Side-chain chemistry of a nanobody against UPF0342 protein HMPREF9708_00209

A helical surface that mixes hydrophobic side chains with glutamines and glutamates poses a chemical problem: a binder has to cover the greasy patches without stripping water from polar groups that it cannot pair. The UPF0342 protein HMPREF9708_00209 from Aerococcaceae presented such a site, together with a short acidic loop. All structures and effects on binding described here came from computational prediction, and are plausible estimates rather than measurements.

Target sequence: MTNINIYDTAHQLERDLRQLPAFQNLKEALEAIQQDAEAKELYEAFQQATQKLQFSQEEPSEKMMEDLQALYGKVTENPILKKLMENEQQLSLMMEEINQIIAKPLQEIYQMPSN

Starting nanobody: DVQLVESGGGLVQPGGSLRLSCAASGRVWIIQSTGWFRQAPGKEREFIGAIIPITGYEYYALSEKGRFTISRDNSKNTLYLQMNSLRPEDTAVYYCAASRRFFGAGPSSYDYWGQGTLVTVSS

Backbone model:
């Protein structure tokens, strides 16, 4: 332990993440979308709708919100897109657990009483 | 610009129930997910669960055992956390948070935060 390079450790974590089943499942789900015309069309429409919504300065009309809800419903019901969303959720939860492990040493220091 | 305001915290006895509210205002249509965190004294903020407002899809932390339920009302601007069978270890400040990302489990995934509401579970 006389020559610790924390960035070498961080890069090892990156390599391990790339090999995890959760990461591979996400890649496979994205590839499956490209090979299914219906899923690809829905995914692109979902991305465009989400982006348009995020840049809108005005509240969407009631009709526009109904159309968005129907679109998002189709996305969550499409088997390929549903699997993508499930994989994204699983990976997000895993990444948060890793972040908490990394943050723990500093959090322990700041819990010490001030004198 | 999204503002979140929690309410409904307070003192409750073990085994009791409490429902927290989170009122959202501003450009609420940019929010992709909204959820609840809690922070007990001396601990990190802990993810409880979230909901995708436009579809009603709910997801919860892996450690959650079904005592807590996230919902929203028909106005689409108020998020709820129903807490049942409360225990002393549930004592914490509870935060409502909102994200422009579709899924997120950590504080870094959330763009907007409320001020928090205290829940104390004690006899």
């Amino acid at each position: 332990m006389t020559n610790i390079n924390i960035y070498d450790t961080a890069h090892q974590l990156e390599r391990d993440l790339r090999q995890l089943p959760a990461f591979q499942n996400l890649k496979e789900a994205l590839e499956a979308i490209q090979q299914d015309a219906e899923a690809k069309e829905l995914y692109e429409a979902f991305q465009q709708a989400t982006q348009k919504l995020q840049f809108s300065q005005e509240e969407p009309s009631e009709k526009m919100m109904e159309d968005l809800q129907a679109l998002y419903g189709k996305v969550t019901e499409n088997p390929i897109l549903k699997k993508l969303m499930e994989n994204e959720q699983q990976l997000s939860l895993m990444m948060e657990e890793i972040n908490q492990i990394i943050a723990k040493p500093l959090q322990e220091i700041y819990q010490m009483p001030s004198n | 610009d999204v503002q979140l305001v929690e309410s409904g915290g307070g003192l409750v006895q073990p085994g009791g129930s409490l429902r927290l509210s989170c009122a959202a205002s501003g450009r609420v249509w940019i929010i992709q997910s909204t959820g609840w965190f809690r922070q007990a004294p001396g601990k990190e903020r802990e993810f409880i669960g979230a909901i995708i407002p436009i579809t009603g899809y709910e997801y919860y932390a892996l450690s959650e055992k079904g005592r807590f339920t996230i919902s929203r009302d028909n106005s689409k601007n108020t998020l709820y956390l129903q807490m049942n069978s409360l225990r002393p270890e549930d004592t914490a400040v509870y935060y409502c948070a909102a994200s422009r990302r579709f899924f997120g489990a950590g504080p870094s995934s959330y763009d907007y935060w409320g001020q928090g509401t205290l829940v104390t579970v004690s006899s």

Residues were numbered sequentially along each chain, without an antibody numbering scheme. In the starting model, the binder's CDR1 met the target loop around Ser56, CDR2 lay against the helix bearing Tyr72, and CDR3 reached target Phe46, Met85 and Leu93. Each mutant was made from the incumbent, the best binder up to that point.

1. I54Q, in CDR2, left predicted affinity about the same. The isoleucine had rested against target Met65, Leu68, Gln69 and Tyr72. The glutamine kept the Tyr72 contact and hydrogen-bonded through its backbone to Gln69, while binder Arg100 lost its backbone bond to target Gln54. Gains and losses may have cancelled, and the mutation was not kept.

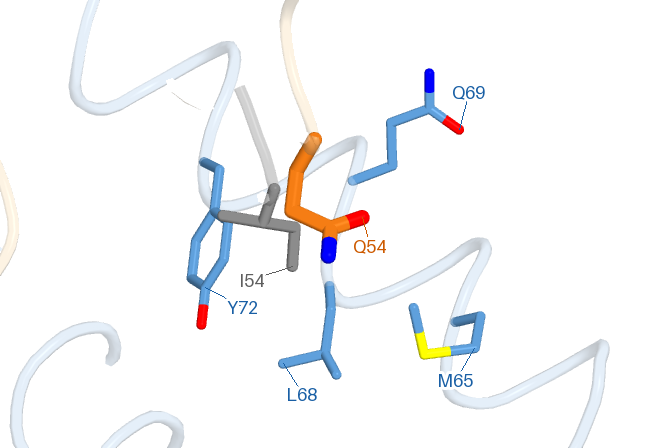
I54Q, with the old side chain in gray, the new one in orange, and target Met65, Leu68, Gln69 and Tyr72 in blue. Only one of the repeated predictions is pictured each time, with dashes for its possible hydrogen bonds; the description keeps to bonds found in a majority of the models.

2. R27I, in CDR1, was inferior by the score. Binder Arg27 had donated a hydrogen bond to the backbone of target Ser56, which a hydrocarbon side chain cannot do. The mutant could not be placed reliably on the target, suggesting that this bond helped to locate CDR1.

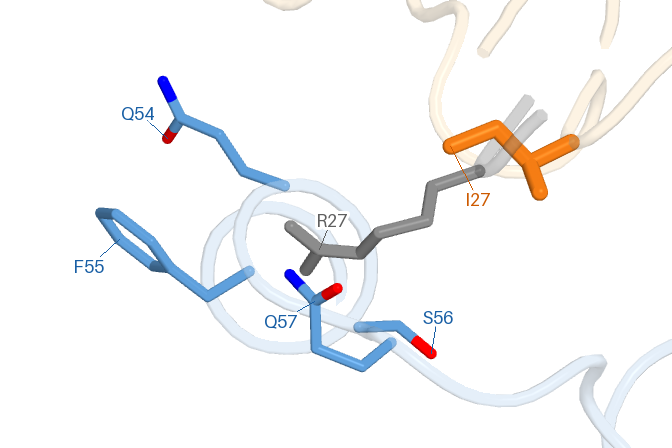
R27I beside target Gln54, Phe55, Ser56 and Gln57.

3. Together, Q32Y, I54K and G104N lowered predicted affinity. In the incumbent, binder Gln32 had touched target Thr50, Ile54 had occupied the patch around target Leu68, and Gly104 had grazed target Ser92. The mutant's binding geometry was uncertain. Added bulk or a charge on a largely nonpolar patch could have been responsible, but neither was tested alone.

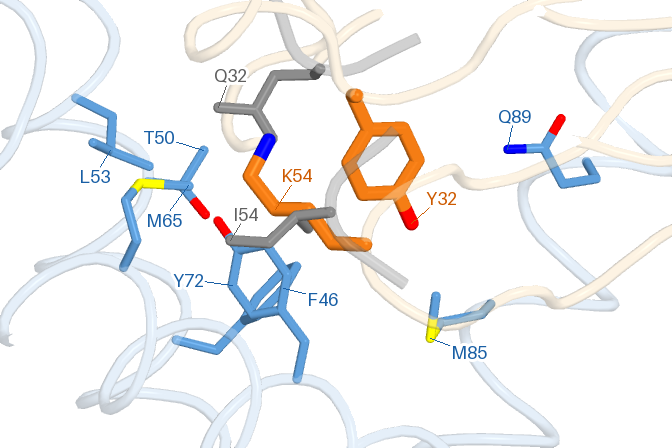
I54K and Q32Y among target Phe46, Thr50, Leu53, Met65, Tyr72, Met85 and Gln89.

4. With Y57E in CDR2, predicted affinity was far higher, and this mutant became the incumbent. The tyrosine had made no persistent contact, and the glutamate only brushed target Gln89. The gains appeared elsewhere: the backbones of binder Arg45 and Phe103 bonded to target Gln100 and Ser92, respectively, and binder Leu62 met target Met94. Contacts at the mutated position did not explain so large an effect, although removing an unengaged ring may have let the nanobody settle more closely.

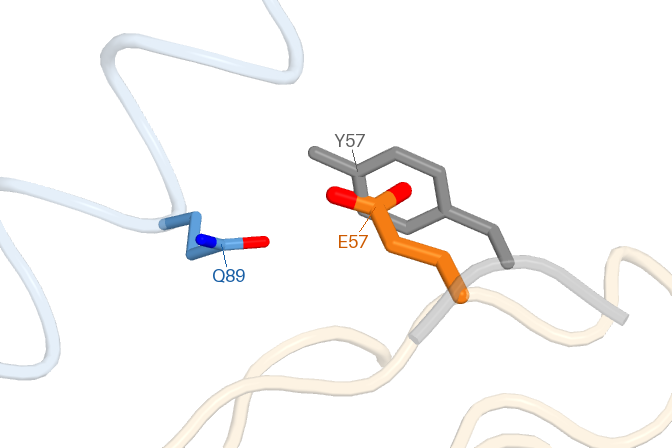
Y57E near target Gln89.

5. W29F, in CDR1, gave lower predicted affinity. The tryptophan had spread across target Leu53 and the loop from Gln57 to Pro60, and had hydrogen-bonded to the Ser56 backbone. Phenylalanine preserved much of the packing but, lacking the indole NH, made no such bond. Binder Ile54 also lost target Leu68, and binder Phe102 lost target Tyr72. An aromatic ring alone was apparently insufficient here.

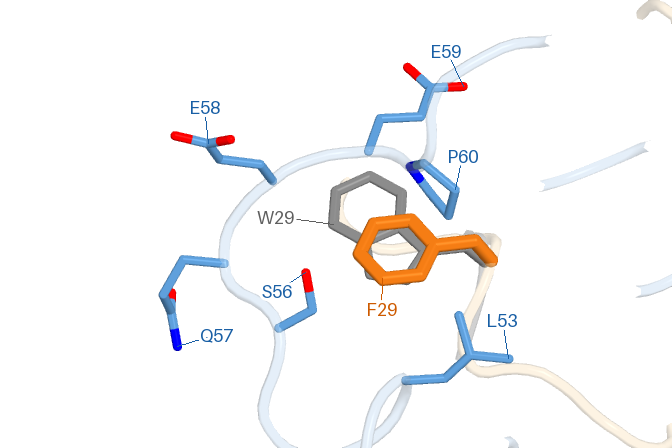
W29F against target Leu53 and the loop from Ser56 to Pro60.

6. The mutant carrying R27F, F102S and G106E was far inferior by the score. Binder Arg27 had bonded to the backbones of target Gln54 and Ser56, Phe102 had nestled among target Phe46, Tyr72 and Met85, and Gly106 had skimmed target Glu96. No dependable complex emerged. Losing a donor, removing a ring from a hydrophobic cluster and placing one acid near another were all plausible costs.

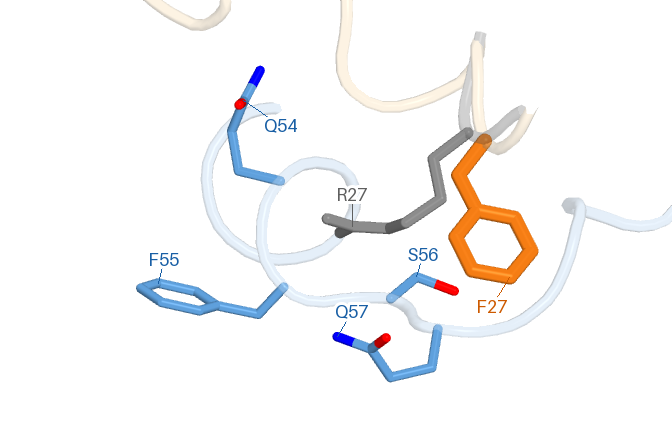
R27F, overlaid on the earlier design's pose, with target Gln54, Phe55, Ser56 and Gln57.

7. Predicted affinity fell with R27G. Glycine made no lasting contact in place of the arginine's bonds to the target backbone at Gln54 and Ser56, and the nanobody adopted a different orientation. Since both isoleucine and glycine had fared worse, the likely cause was the missing long hydrogen-bond donor.

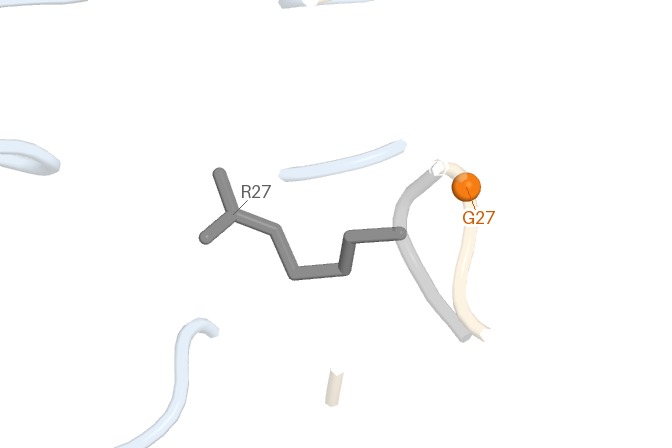
R27G, with the old binder overlaid on the new pose and no target residue near enough to draw.

8. E57D was level with the incumbent by the score, so glutamate stayed. The shorter aspartate gave up the faint contact with target Gln89 at no evident cost. That contact was therefore unlikely to explain the earlier benefit of Y57E, which more probably came from losing the ring or gaining a negative charge.

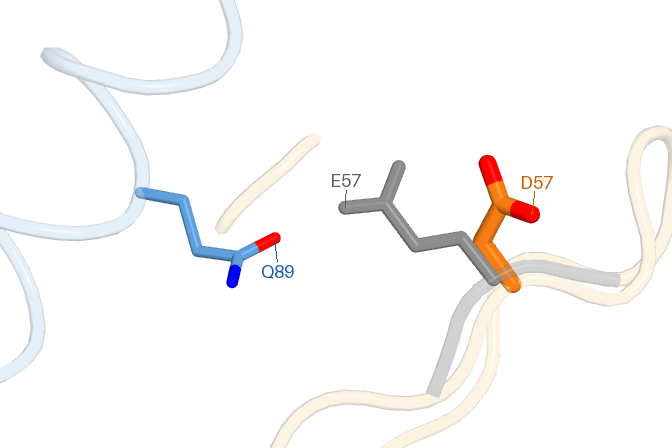
E57D near target Gln89.

9. Combining I30N, F103Y and A105N made predicted affinity far lower. Binder Ile30 had contacted target Gln54, Phe103 had lain across target Met85, Glu88 and Gln89, and Ala105 had fitted against target Leu93 and Glu96. The mutant had no well-defined placement. Each mutation put a polar group at a nonpolar side chain's contact, where shedding water may have been costly, but their effects could not be separated.

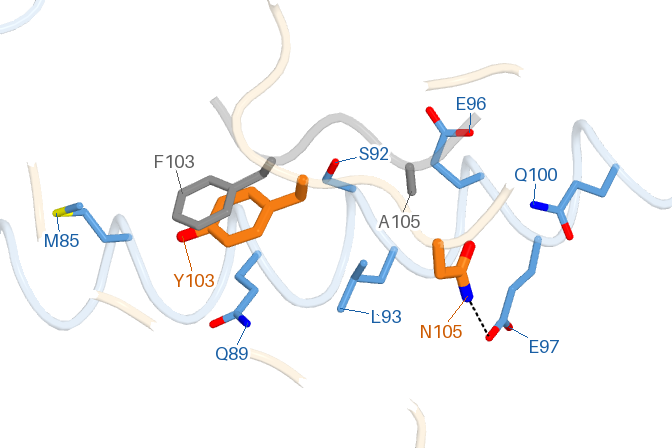
F103Y and A105N along target Met85, Gln89, Ser92, Leu93, Glu96, Glu97 and Gln100.

10. E57I, Y59F and R100N produced a far inferior mutant by the score. Locally little changed: binder Ile57 lightly touched target Thr76 and Met85 instead of Gln89, Phe59 retained target Gln89, and Asn100 retained target Gln54. Elsewhere, binder Leu62 left target Met94, and binder Phe103 lost its backbone bond to target Ser92. Part of what had arrived with Y57E was thus undone, though no single mutation could be blamed.

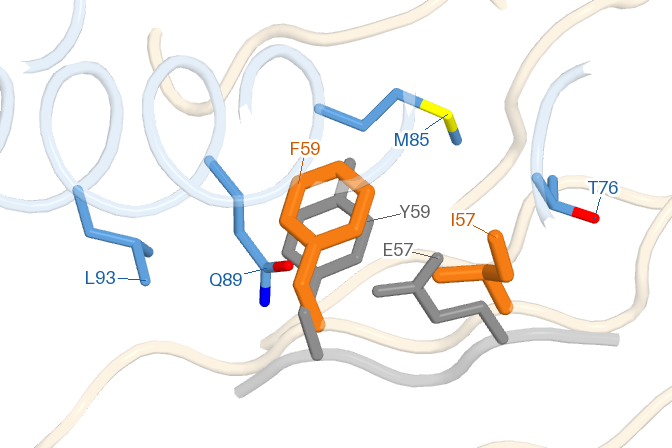
Y59F and E57I with target Thr76, Met85, Gln89 and Leu93.

11. For T55Y, G106T and P107S, predicted affinity was lower. Binder Tyr55 kept the threonine's contact with target Tyr72 and added Thr76. Binder Thr106 and Phe47 both engaged target Glu96, whereas Ser107 lost the proline's slight touch there, and the backbone bond from binder Phe103 to target Ser92 disappeared. The added packing brought no net benefit, perhaps because larger side chains disturbed the fit.

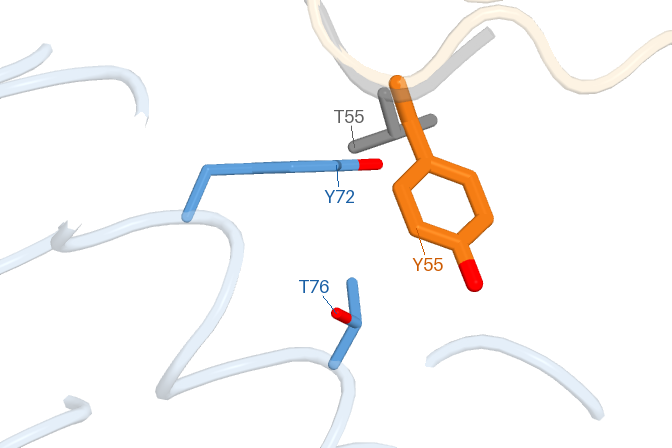
T55Y beside target Tyr72 and Thr76.

12. The CDR3 mutations R100N, A105S and G106L were jointly far inferior by the score. Binder Arg100 had leaned on target Gln54, Ala105 on target Leu93 and Glu96, and Gly106 had lain just within reach of that glutamate. The mutant could not be positioned with confidence. As in mutant 9, a polar replacement for Ala105 accompanied a large loss, a suggestive pattern that fell short of isolating the cause.

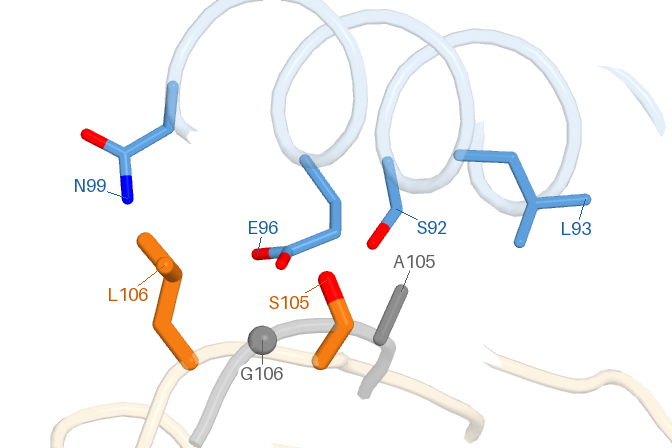
A105S and G106L with target Ser92, Leu93, Glu96 and Asn99.

13. R100L, R101Q and G106A made no appreciable difference to predicted affinity and were not carried forward. Binder Leu100 bonded to target Gln54 through its backbone, an interaction that needs no arginine. Position 101 remained unengaged, and Ala106, like the glycine, only grazed target Glu96. Neither of these CDR3 arginines seemed essential, in contrast to binder Arg27.

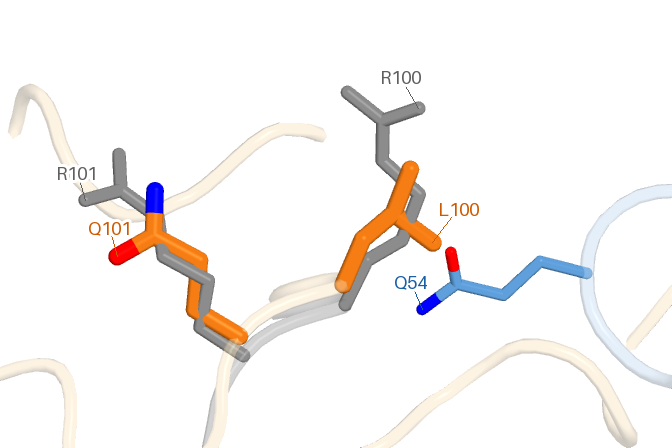
R100L and R101Q near target Gln54.

14. T55G, in CDR2, was superior by the score and gave the new incumbent. The threonine had pressed against target Tyr72, which glycine scarcely reached. Binder Glu57 now lay against that tyrosine and hydrogen-bonded to it. A carboxylate is a good acceptor for a phenolic hydroxyl, and removing the branched neighbour probably made room for the pairing.

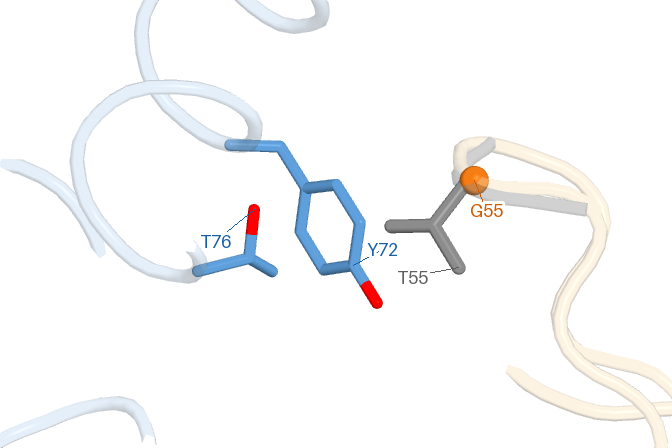
T55G beside target Tyr72 and Thr76.

15. Predicted affinity was far lower after Y59G. Binder Tyr59 had covered target Gln89 and Leu93, whereas glycine held neither, and the nanobody shifted. Binder Glu57 lost its hold on target Tyr72, and binder Phe103 left target Gln89. New contacts, including binder Ile52 with target Tyr72, did not compensate. The ring appeared to brace the surrounding interface.

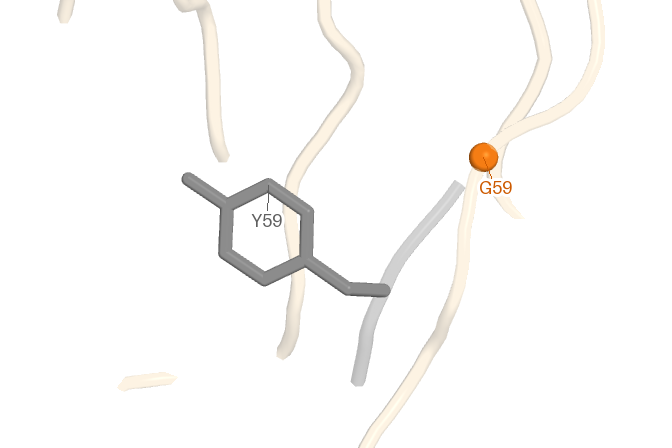
Y59G, with the old binder superimposed on the new pose and no target residue within drawing distance.

16. I30S, P53T and G106S together raised predicted affinity, and all three passed into the incumbent. Binder Ser30 still touched target Gln54 but lacked the isoleucine's backbone bond, Thr53 remained out of steady contact, and Ser106 only skirted target Glu96. Binder Gln32 gained target Thr50, while Trp29 lost target Gln57 and both Phe103 and Ala105 lost their links to target Ser92. These contacts did not explain the improvement, but they showed that the Ser92 hydrogen bond was dispensable.

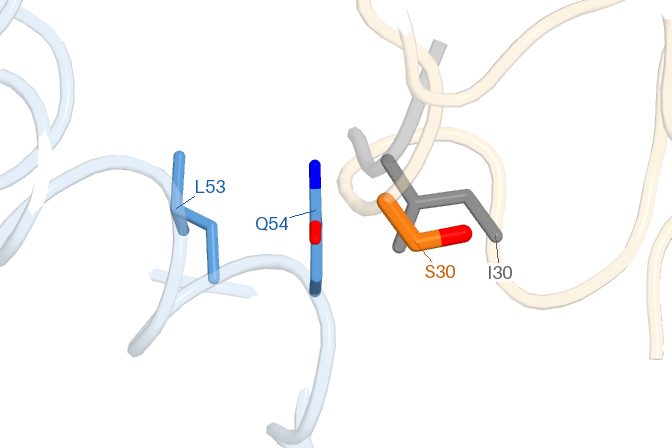
I30S next to target Leu53 and Gln54.

17. By the score, the combination of W29V, A105Y and S106Y was far inferior. Of the tryptophan's broad contacts, valine kept only target Pro60, and the bond to the Ser56 backbone vanished. Binder Tyr105 hydrogen-bonded to target Gln89, and the Tyr106 backbone to target Glu96. However, the nanobody shifted, separating binder Gln32, Phe47 and Tyr59 from target Thr50, Leu93 and Gln89, respectively. The loss agreed with the W29F result, although crowding by the tyrosines may also have contributed.

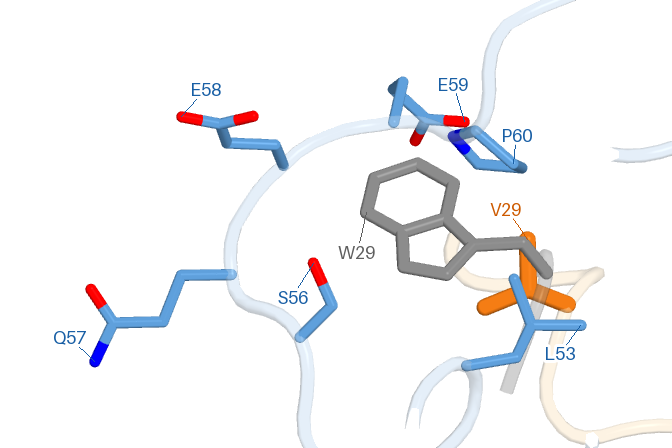
W29V against target Leu53 and the loop from Ser56 to Pro60.

18. Y59E led to far lower predicted affinity. The glutamate still contacted target Gln89 and also reached Leu93, but binder Leu62 came away from target Leu93, Met94 and Glu97. A carboxylate was probably a poor match for a leucine on an acidic helix. Taken with Y59G, this suggested that the position needed a large, neutral side chain to support its neighbours.

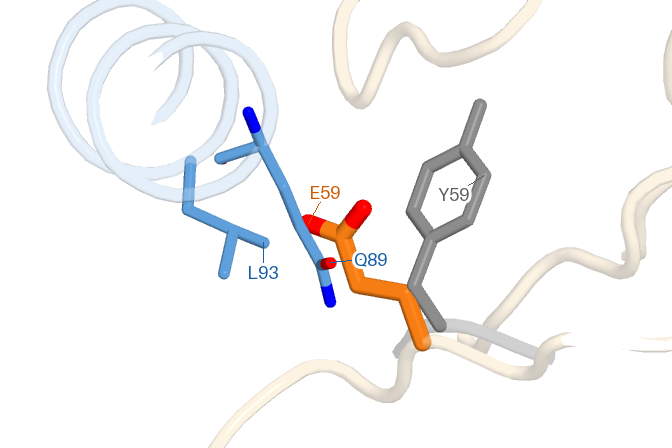
Y59E with target Gln89 and Leu93.

The best design overall was mutant 16, which carried I30S, P53T, T55G, Y57E and G106S. Its predicted affinity was far higher than that of the starting nanobody, and its interface was modelled with confidence.

Final sequence: DVQLVESGGGLVQPGGSLRLSCAASGRVWSIQSTGWFRQAPGKEREFIGAIITIGGEEYYALSEKGRFTISRDNSKNTLYLQMNSLRPEDTAVYYCAASRRFFGASPSSYDYWGQGTLVTVSS

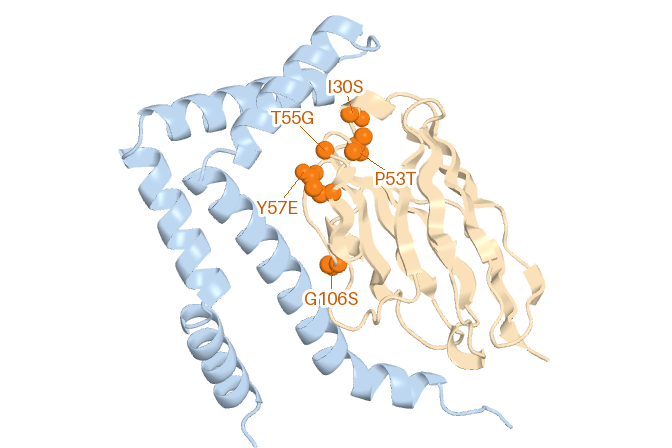
The whole final complex, with the target in pale blue, the binder in pale orange, and side chains that differ from the start as orange spheres.

For this target, the predictions favored a binder that offered hydrogen-bond donors to the backbone around target Ser56: arginine at position 27, and tryptophan at 29, whose broad ring also covered the loop. In CDR2 they favored tyrosine at 59, against target Gln89, and an acidic residue at 57, with glycine at 55 apparently letting Glu57 reach target Tyr72. Binder Ser30, Thr53 and Ser106 were favored only as a group.

Along the helices, the preferred design kept nonpolar CDR3 side chains: Phe102 against target Phe46, Tyr72 and Met85, Phe103 beside the same methionine, and the small Ala105 against target Leu93. Evidence for these came only from combined mutations. The framework also took part, with binder Phe47 and Leu62 meeting target Leu93, while binder positions 54, 100 and 101 tolerated some change.

The predictions argued against removing the CDR1 donors, replacing Tyr59 with glycine or an acid, or retaining tyrosine at 57. Less certainly, they also disfavored bulk at 55 and polar substitutions at the hydrophobic contacts of CDR3.